A lysine in a loop of the target, a DUF2577 family protein from Ruminococcus, sat among a cluster of antibody aspartates in the starting complex. The binder was an Fv, and its VH and VL chains are numbered sequentially here, without a standard antibody scheme. All structures and outcomes were predicted computationally, and none was tested by experiment.

Target sequence, possibly one domain of the protein: MSDASSIKALFQSLIPSQLSIITARVTSASPLKCVSCNNEKLQISSGSLIVPNHLKKHTETVNFFIDNKNYKDVKMTIDSSLKVNDIVLLLYLEQKSKFLVIGKGG

Starting design: VH: EVQLQESGPSLVKPSQTLSLTCSVTGDSVTNDDWSWIRKFPGNKLEYMGYIDDDGDTEYHPSLKSRISITRDTSKNQYYLQLNSVTTEDTATYYCASHTGDVWGAGTTVTVSS VL: DIVLTQSPATLSVTPGDSVSLSCRASQSILYILHWYQQKSHESPRLLIKYANKLESGIPSRFSGSGSGTDFTLSINSVETEDFGMYFCQQRFDHPLTFGGGTKLEIK

The predicted pose of the binder on its target:
Amino acid sequence: MSDASSIKALFQSLIPSQLSIITARVTSASPLKCVSCNNEKLQISSGSLIVPNHLKKHTETVNFFIDNKNYKDVKMTIDSSLKVNDIVLLLYLEQKSKFLVIGKGG
Amino acid sequence: EVQLQESGPSLVKPSQTLSLTCSVTGDSVTNDDWSWIRKFPGNKLEYMGYIDDDGDTEYHPSLKSRISITRDTSKNQYYLQLNSVTTEDTATYYCASHTGDVWGAGTTVTVSS
Amino acid sequence: DIVLTQSPATLSVTPGDSVSLSCRASQSILYILHWYQQKSHESPRLLIKYANKLESGIPSRFSGSGSGTDFTLSINSVETEDFGMYFCQQRFDHPLTFGGGTKLEIK
């Protein structure tokens, strides 16, 4: 590591200058669009939204046990994709000028 | 200190491809997100798009069919290609950090026959 | 697309005057608005981030205010080096957009 002033500059470059978190309602699923729960004039388009993979339709290979029988290597479709009227938490990423969908609120 | 410098042709014929280079000094092109912005005659600014630190791109929807932003990490440069230009693409082109705190000097490109 | 409307288009002033430049957004953008200055033959210079945060190295006579849809850049006691173009930019929703600019010129 360089001297103390260089170390400080490095850490400051890693810290976001500001965090902004909002609650939003999904108004369209395809393309994805949201509006702020606290301000219906605060609209966010799909190009400004980053959706993590767990909030998209995907498949898993699972094992389960029902009625004393084992079912192995069963493919299960998990569809946690965002739907109209879902409530989401959004984190504004200053570096990207985009909102990350942190998760569903309920 | 990060510095940006645009280079490329000052004159391009209609229907051709405009190609510009931004040379980055003082930081690696992979350490930040980098934008292209243009200023039309009449002082209108248009954000064209950017390339992020992972090499992924985002473009203005009106340009999406004809724009490409790429980078070359070995040369520490990133590039603008704009296909099928018309006289309406005449502008001063700037490279800039995506956050807008560092800009190149700009290069004026005229599209005419 | 979010449209930013800057007014006035041109503002003629004498050095020493205090002025305010307006930027209005077509929808709420929270506070996610930047201000830039561009003098003749220069590249744009970032003045204000996030409505009211003065960029390092910018004189304290510059300040910003507003939120939602209505934003103001204020210059307290204009100096001769302040003449030029001023642009607002929203960074709330893609595509990122600029206002049409205000020209600050000597009376």

That lysine, target K96, formed salt bridges with VH D33, D52 and D53, and VH also reached the neighboring Q95 and K98. VL covered a more mixed surface, comprising the target loop around L42 and S45 and the strand residues S20, Y92, S97 and F99.

The first round made the substitution VL F92->L in CDR-L3, and predicted affinity increased. The phenylalanine had packed against target L42, I44 and F99, whereas leucine kept L42 and F99 and gave up I44. A smaller, more flexible hydrophobic side chain may have fitted this patch more comfortably despite touching less of it. The variant became the current lead.

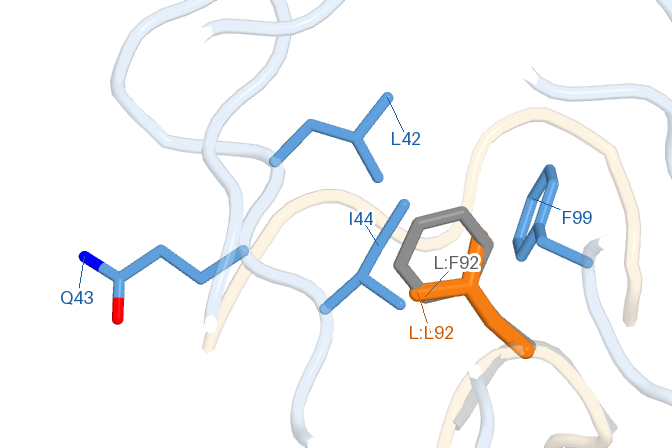
VL F92->L beside target L42, Q43, I44 and F99, with the old side chain in gray, the new one in orange and target residues in blue. These views use one predicted model apiece and draw its polar contacts as dashes; only those that persist from model to model count as bonds in the text.

VL I32->V, in CDR-L1, was computed to be unfavorable and was dropped. Both residues packed on target Y92, but valine is shorter by one carbon and probably covered the ring less well. Elsewhere, VL S28 gained contact with target K41, while VH H98 lost a hydrogen bond to the backbone of target K96.

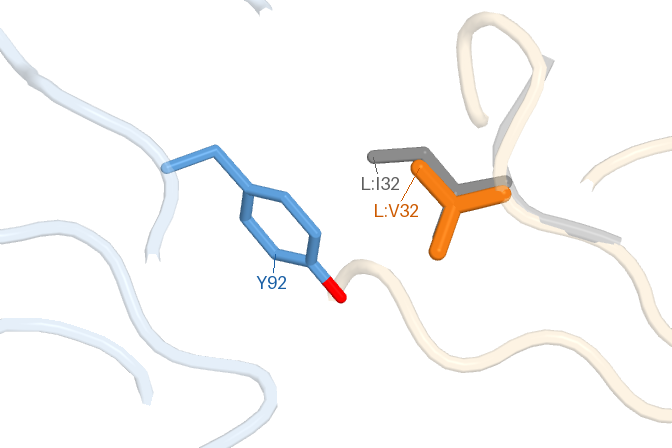
VL I32->V beside target Y92.

In round three, VH T99->L in CDR-H3 left predicted affinity essentially unchanged. Threonine only grazed target Q95 in the current lead, and leucine packed against it. Added hydrophobic contact with a polar loop residue seemed to be worth little, and threonine was retained.

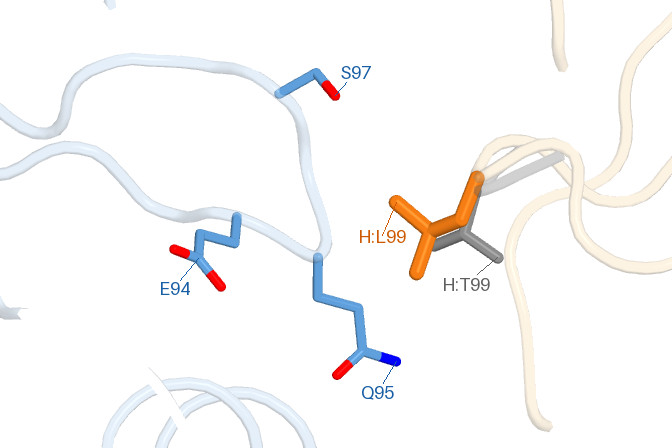
VH T99->L near target E94, Q95 and S97, with the old binder superimposed on the new pose.

VL D93->Y, in CDR-L3, was predicted to be very harmful. The aspartate had packed on target I44 and S45 and hydrogen-bonded to the S45 backbone and to the side chains of S45 and S48. Tyrosine instead hydrogen-bonded to target N39 and lay against K41 and L42, and the pose shifted. VH D33 and D53 lost their salt bridges to target K96, and VH D32 its bond to Q95. New contacts, including a bridge from VH D33 to target K98, did not compensate. The bulky ring apparently could not replace a compact carboxylate among the serines, and the variant was discarded.

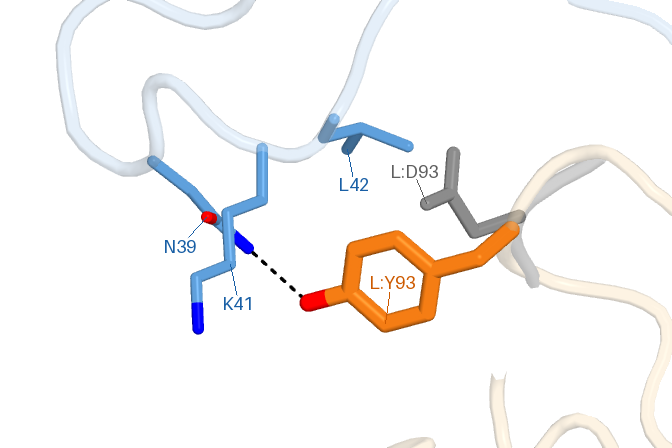
VL D93->Y near target N39, K41 and L42, with the old binder superimposed on the new pose.

With VL L30->V in CDR-L1, predicted affinity decreased. Valine still packed on target L42, and VL Y31 gained a hydrogen bond to the backbone of target Q18, so the contacts offered no clear explanation. Leucine, whose longer reach may give a closer hydrophobic fit, stayed in place.

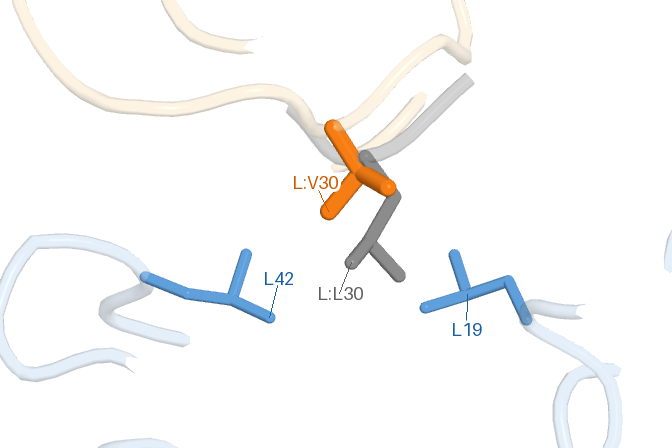
VL L30->V near target L19 and L42.

Round six, VH D53->M in CDR-H2, was predicted to be harmless. The salt bridge to target K96 disappeared, and methionine found no stable partner. Since VH D33 and D52 still paired with the lysine, this bridge was probably redundant. Nothing was gained, however, and the current lead stood.

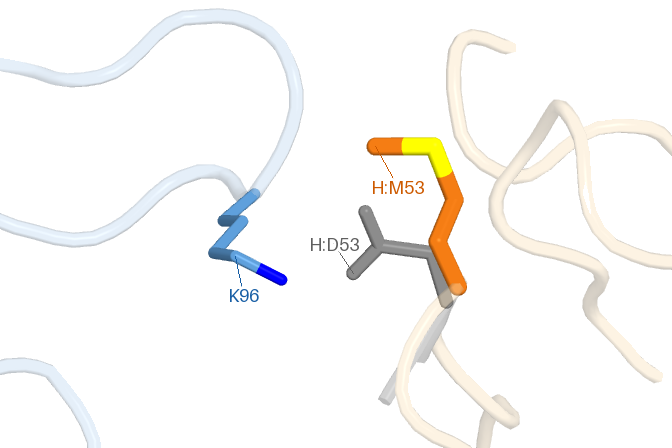
VH D53->M near target K96.

The paired CDR-L1 substitutions VL Y31->R + VL I32->K were superior by the score. Tyrosine had packed on target Q18 and hydrogen-bonded to S20, whereas arginine made no lasting contact. Lysine preserved isoleucine's packing on target Y92 and took over the bond to S20, as a long aliphatic chain with a polar tip can do. In addition, VL Y50 gained packing on target Y92 and a hydrogen bond to the E94 backbone, and VL H94 bonded to the backbone of target K96. Neither substitution could be credited alone, and both were carried forward.

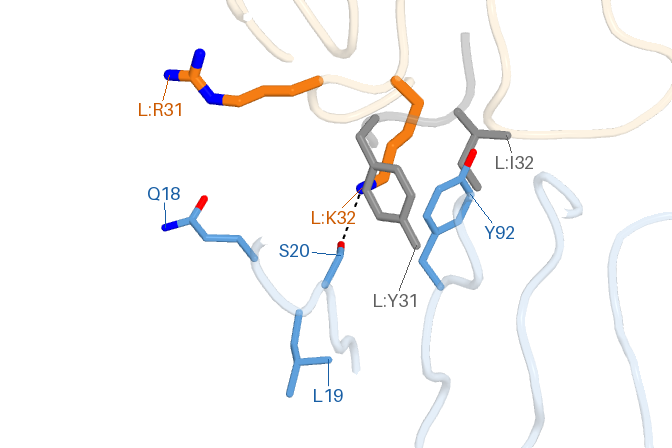
VL Y31->R + VL I32->K near target Q18, L19, S20 and Y92.

VL D93->S was computed to be unfavorable. Serine kept the hydrogen bond to target S48 but none of the aspartate's contacts with I44 or S45, and the backbone of VL H94 also lost its bond to S45. Together with the tyrosine result, this suggested that a hydroxyl was not enough, and that the loop suited a short carboxylate able to accept several hydrogen bonds at once. Aspartate was kept.

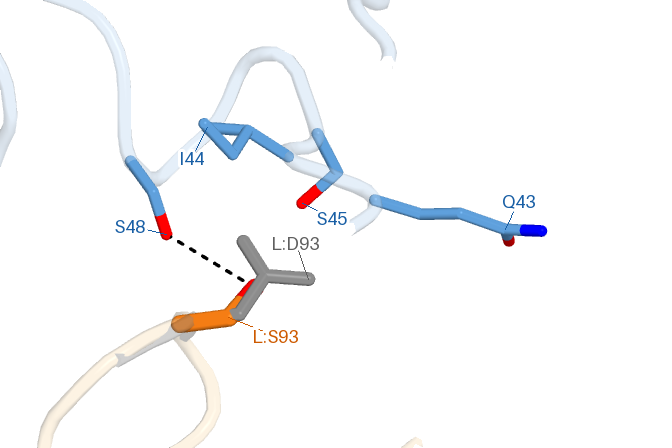
VL D93->S beside target Q43, I44, S45 and S48.

In round nine, VH D52->Y + VL L96->M, in CDR-H2 and CDR-L3 respectively, caused a large decrease in predicted affinity. Tyrosine replaced the salt bridge to target K96 with packing, while methionine, like leucine before it, only brushed target S97. VH D33 gained packing on K96, but VL H94 lost its bond to that residue's backbone. Exchanging a charge for a bulky ring beside the lysine was a plausible cause, although a contribution from the methionine could not be excluded. The pair was rejected.

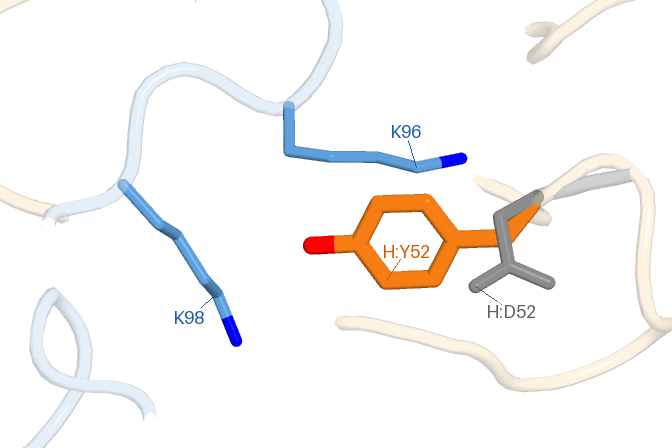
VH D52->Y near target K96 and K98, with the old binder superimposed on the new pose.

VL S28->P, in CDR-L1, was predicted to be helpful. Serine had packed on target L42 and made a backbone-to-backbone hydrogen bond with K41. Proline, which has no amide hydrogen, gave up that bond and packed against N39, K41 and L42. Broader contact and a stiffer CDR loop may have outweighed the loss, and this design became the current lead.

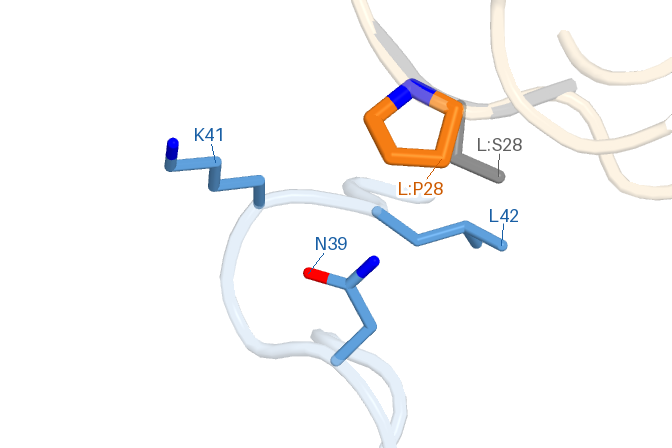
VL S28->P beside target N39, K41 and L42.

The combination VL P28->I + VL R91->W was far inferior by the score and was set aside. Isoleucine touched only target K41, losing proline's contacts with N39 and L42. In CDR-L3, arginine had hydrogen-bonded to target S97 and, through its backbone, to Y92. Tryptophan kept the Y92 bond, packed on S97, bonded to it through the backbone and added a bond to the backbone of target E94. However, VH Y50 lost its packing on target K98, and VL Y50 its packing on Y92. Poorer coverage of the loop or crowding by the indole could each have been responsible.

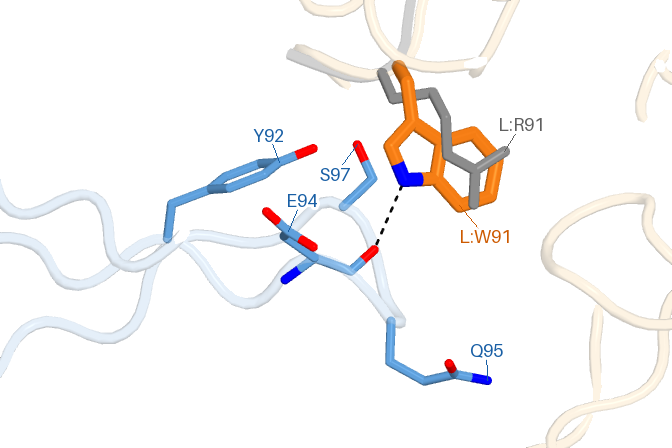
VL R91->W near target Y92, E94, Q95 and S97.

For VH D32->S in CDR-H1, the computed effect was neutral. The hydrogen bond to target Q95 gave way to a marginal contact, and VL L96 gained packing on target S97. As in round three, the interaction with Q95 appeared to matter little. The substitution was not adopted.

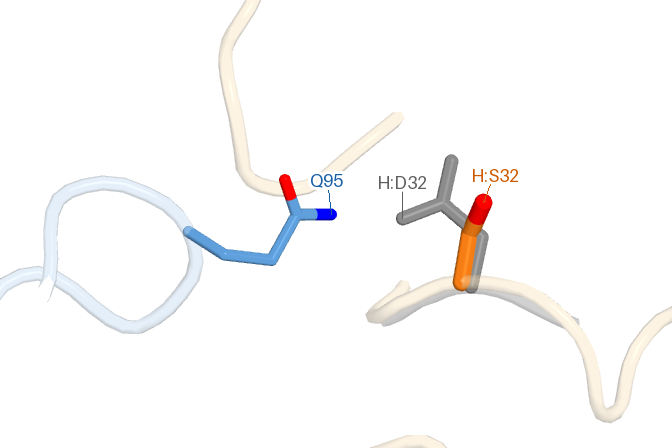
VH D32->S near target Q95.

Round thirteen, VL R91->K, made no appreciable difference to predicted affinity. Lysine kept the backbone bond to target Y92 and packed on S97 instead of hydrogen-bonding to it. VH H98 gained a bond to S97, while both it and VL H94 lost theirs to the backbone of target K96. Either long, basic side chain seemed acceptable, and arginine remained.

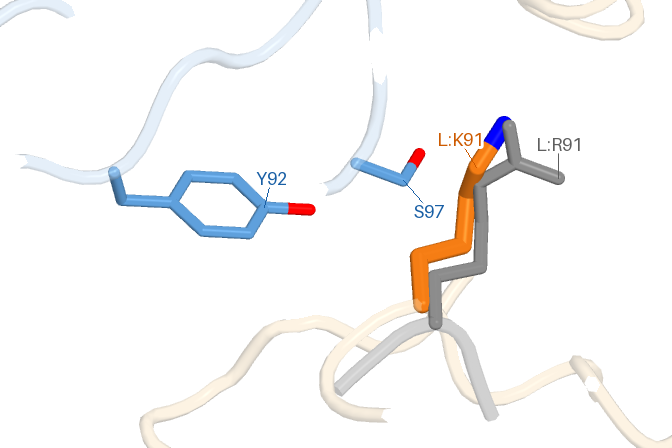
VL R91->K beside target Y92 and S97.

Predicted affinity decreased with VL R91->E. Glutamate retained the backbone bond to target Y92, and it both packed on and hydrogen-bonded to Y92 and S97. Although new contacts also formed elsewhere, VH H98 lost its packing and hydrogen bond at target K96, and VH Y50 its packing on K98. Given that lysine was tolerated, the reversed charge may have been at fault, perhaps through repulsion from target E94. The current lead was unchanged.

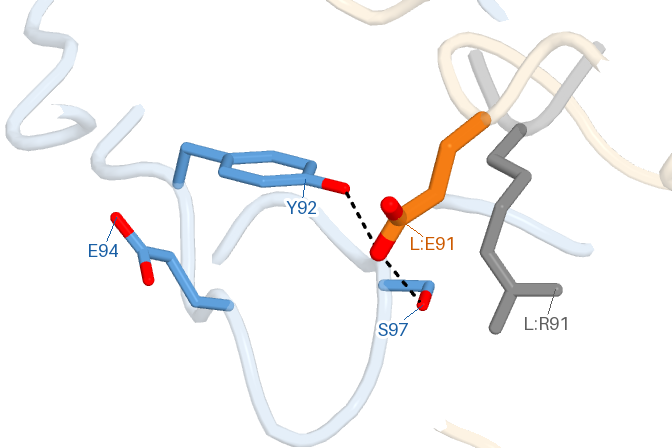
VL R91->E near target Y92, E94 and S97.

VH Y50->F, in CDR-H2, was about level with the current lead by the score. Phenylalanine packed on target K98 as tyrosine had, which suggested that the hydroxyl contributed little. It was not carried forward.

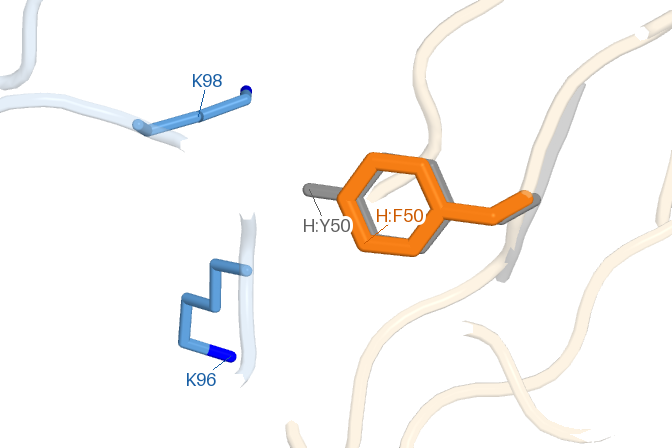
VH Y50->F near target K96 and K98.

In round sixteen, VH D33->H + VH Y50->V was predicted to be harmless. Histidine, in CDR-H1, traded the salt bridge with target K96 for packing on Q95 and K96, and valine no longer reached K98. VH D53 also lost its bridge to K96, while VH E58 gained contact with target G47 and VH H98 a hydrogen bond to S97. The VH side of the interface seemed able to rearrange at little cost, possibly because VH D52 still paired with the lysine. Neither substitution was retained.

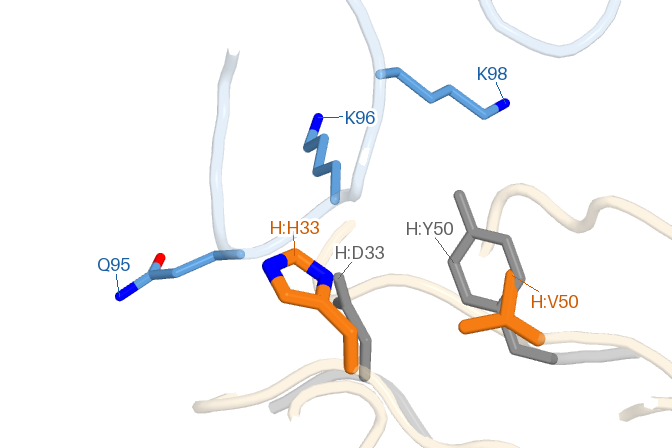
VH D33->H + VH Y50->V near target Q95, K96 and K98.

VL K32->S was computed to be unfavorable. In the current lead, lysine packed on target Y92, though its earlier bond to S20 was no longer seen. Serine scarcely reached the ring, and VL H94 lost its hydrogen bond to the backbone of target K96. As with valine in round two, shortening this side chain probably left Y92 less well covered, and lysine was kept.

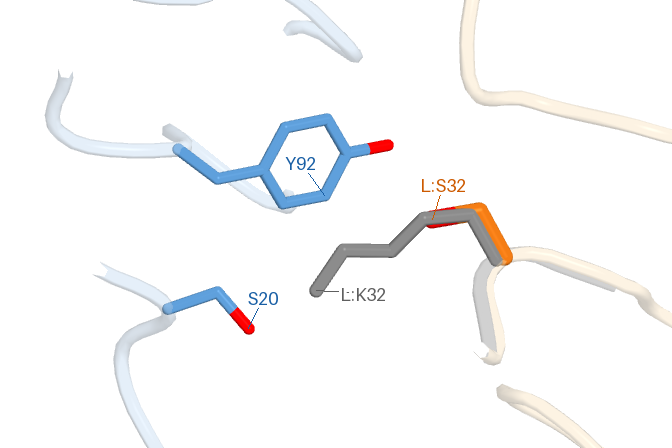
VL K32->S near target S20 and Y92.

The best design overall was the one from round ten, carrying VL S28->P + VL Y31->R + VL I32->K + VL F92->L with VH unaltered. It was far superior to the starting design by the score, and its interface was modelled with confidence.

Final design: VH: EVQLQESGPSLVKPSQTLSLTCSVTGDSVTNDDWSWIRKFPGNKLEYMGYIDDDGDTEYHPSLKSRISITRDTSKNQYYLQLNSVTTEDTATYYCASHTGDVWGAGTTVTVSS VL: DIVLTQSPATLSVTPGDSVSLSCRASQPILRKLHWYQQKSHESPRLLIKYANKLESGIPSRFSGSGSGTDFTLSINSVETEDFGMYFCQQRLDHPLTFGGGTKLEIK

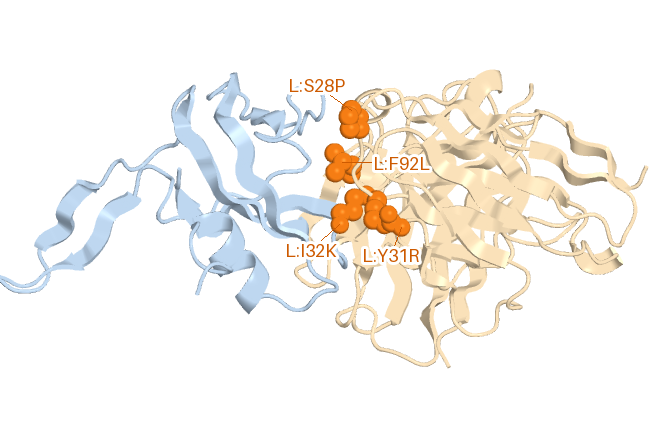
The final complex, with the target in pale blue, the binder in pale orange and the side chains that differ from the start as orange spheres.

The predictions favored a binder that fitted closely around target L42, with proline at VL 28 and leucine at VL 30 and VL 92. They favored aspartate at VL 93 to hydrogen-bond with target S45 and S48, next to VL H94, whose contacts were extensive but which was never varied. Target Y92 was best served by a side chain at VL 32 long enough to lie against its ring, such as lysine, introduced together with arginine at VL 31. Near target S97, VL 91 suited arginine or lysine. At target K96, the results supported keeping VH D52, although it was changed only as part of a pair, while VH 32, 33, 50, 53 and 99 tolerated the replacements tried. The changes to avoid, by these predictions, were shortening VL 30 or VL 32, placing an acid at VL 91 and replacing VL D93, especially with a large aromatic residue. Bulky rings at VH 52 and VL 91 were also suspect, each having appeared in a pair computed to be strongly unfavorable.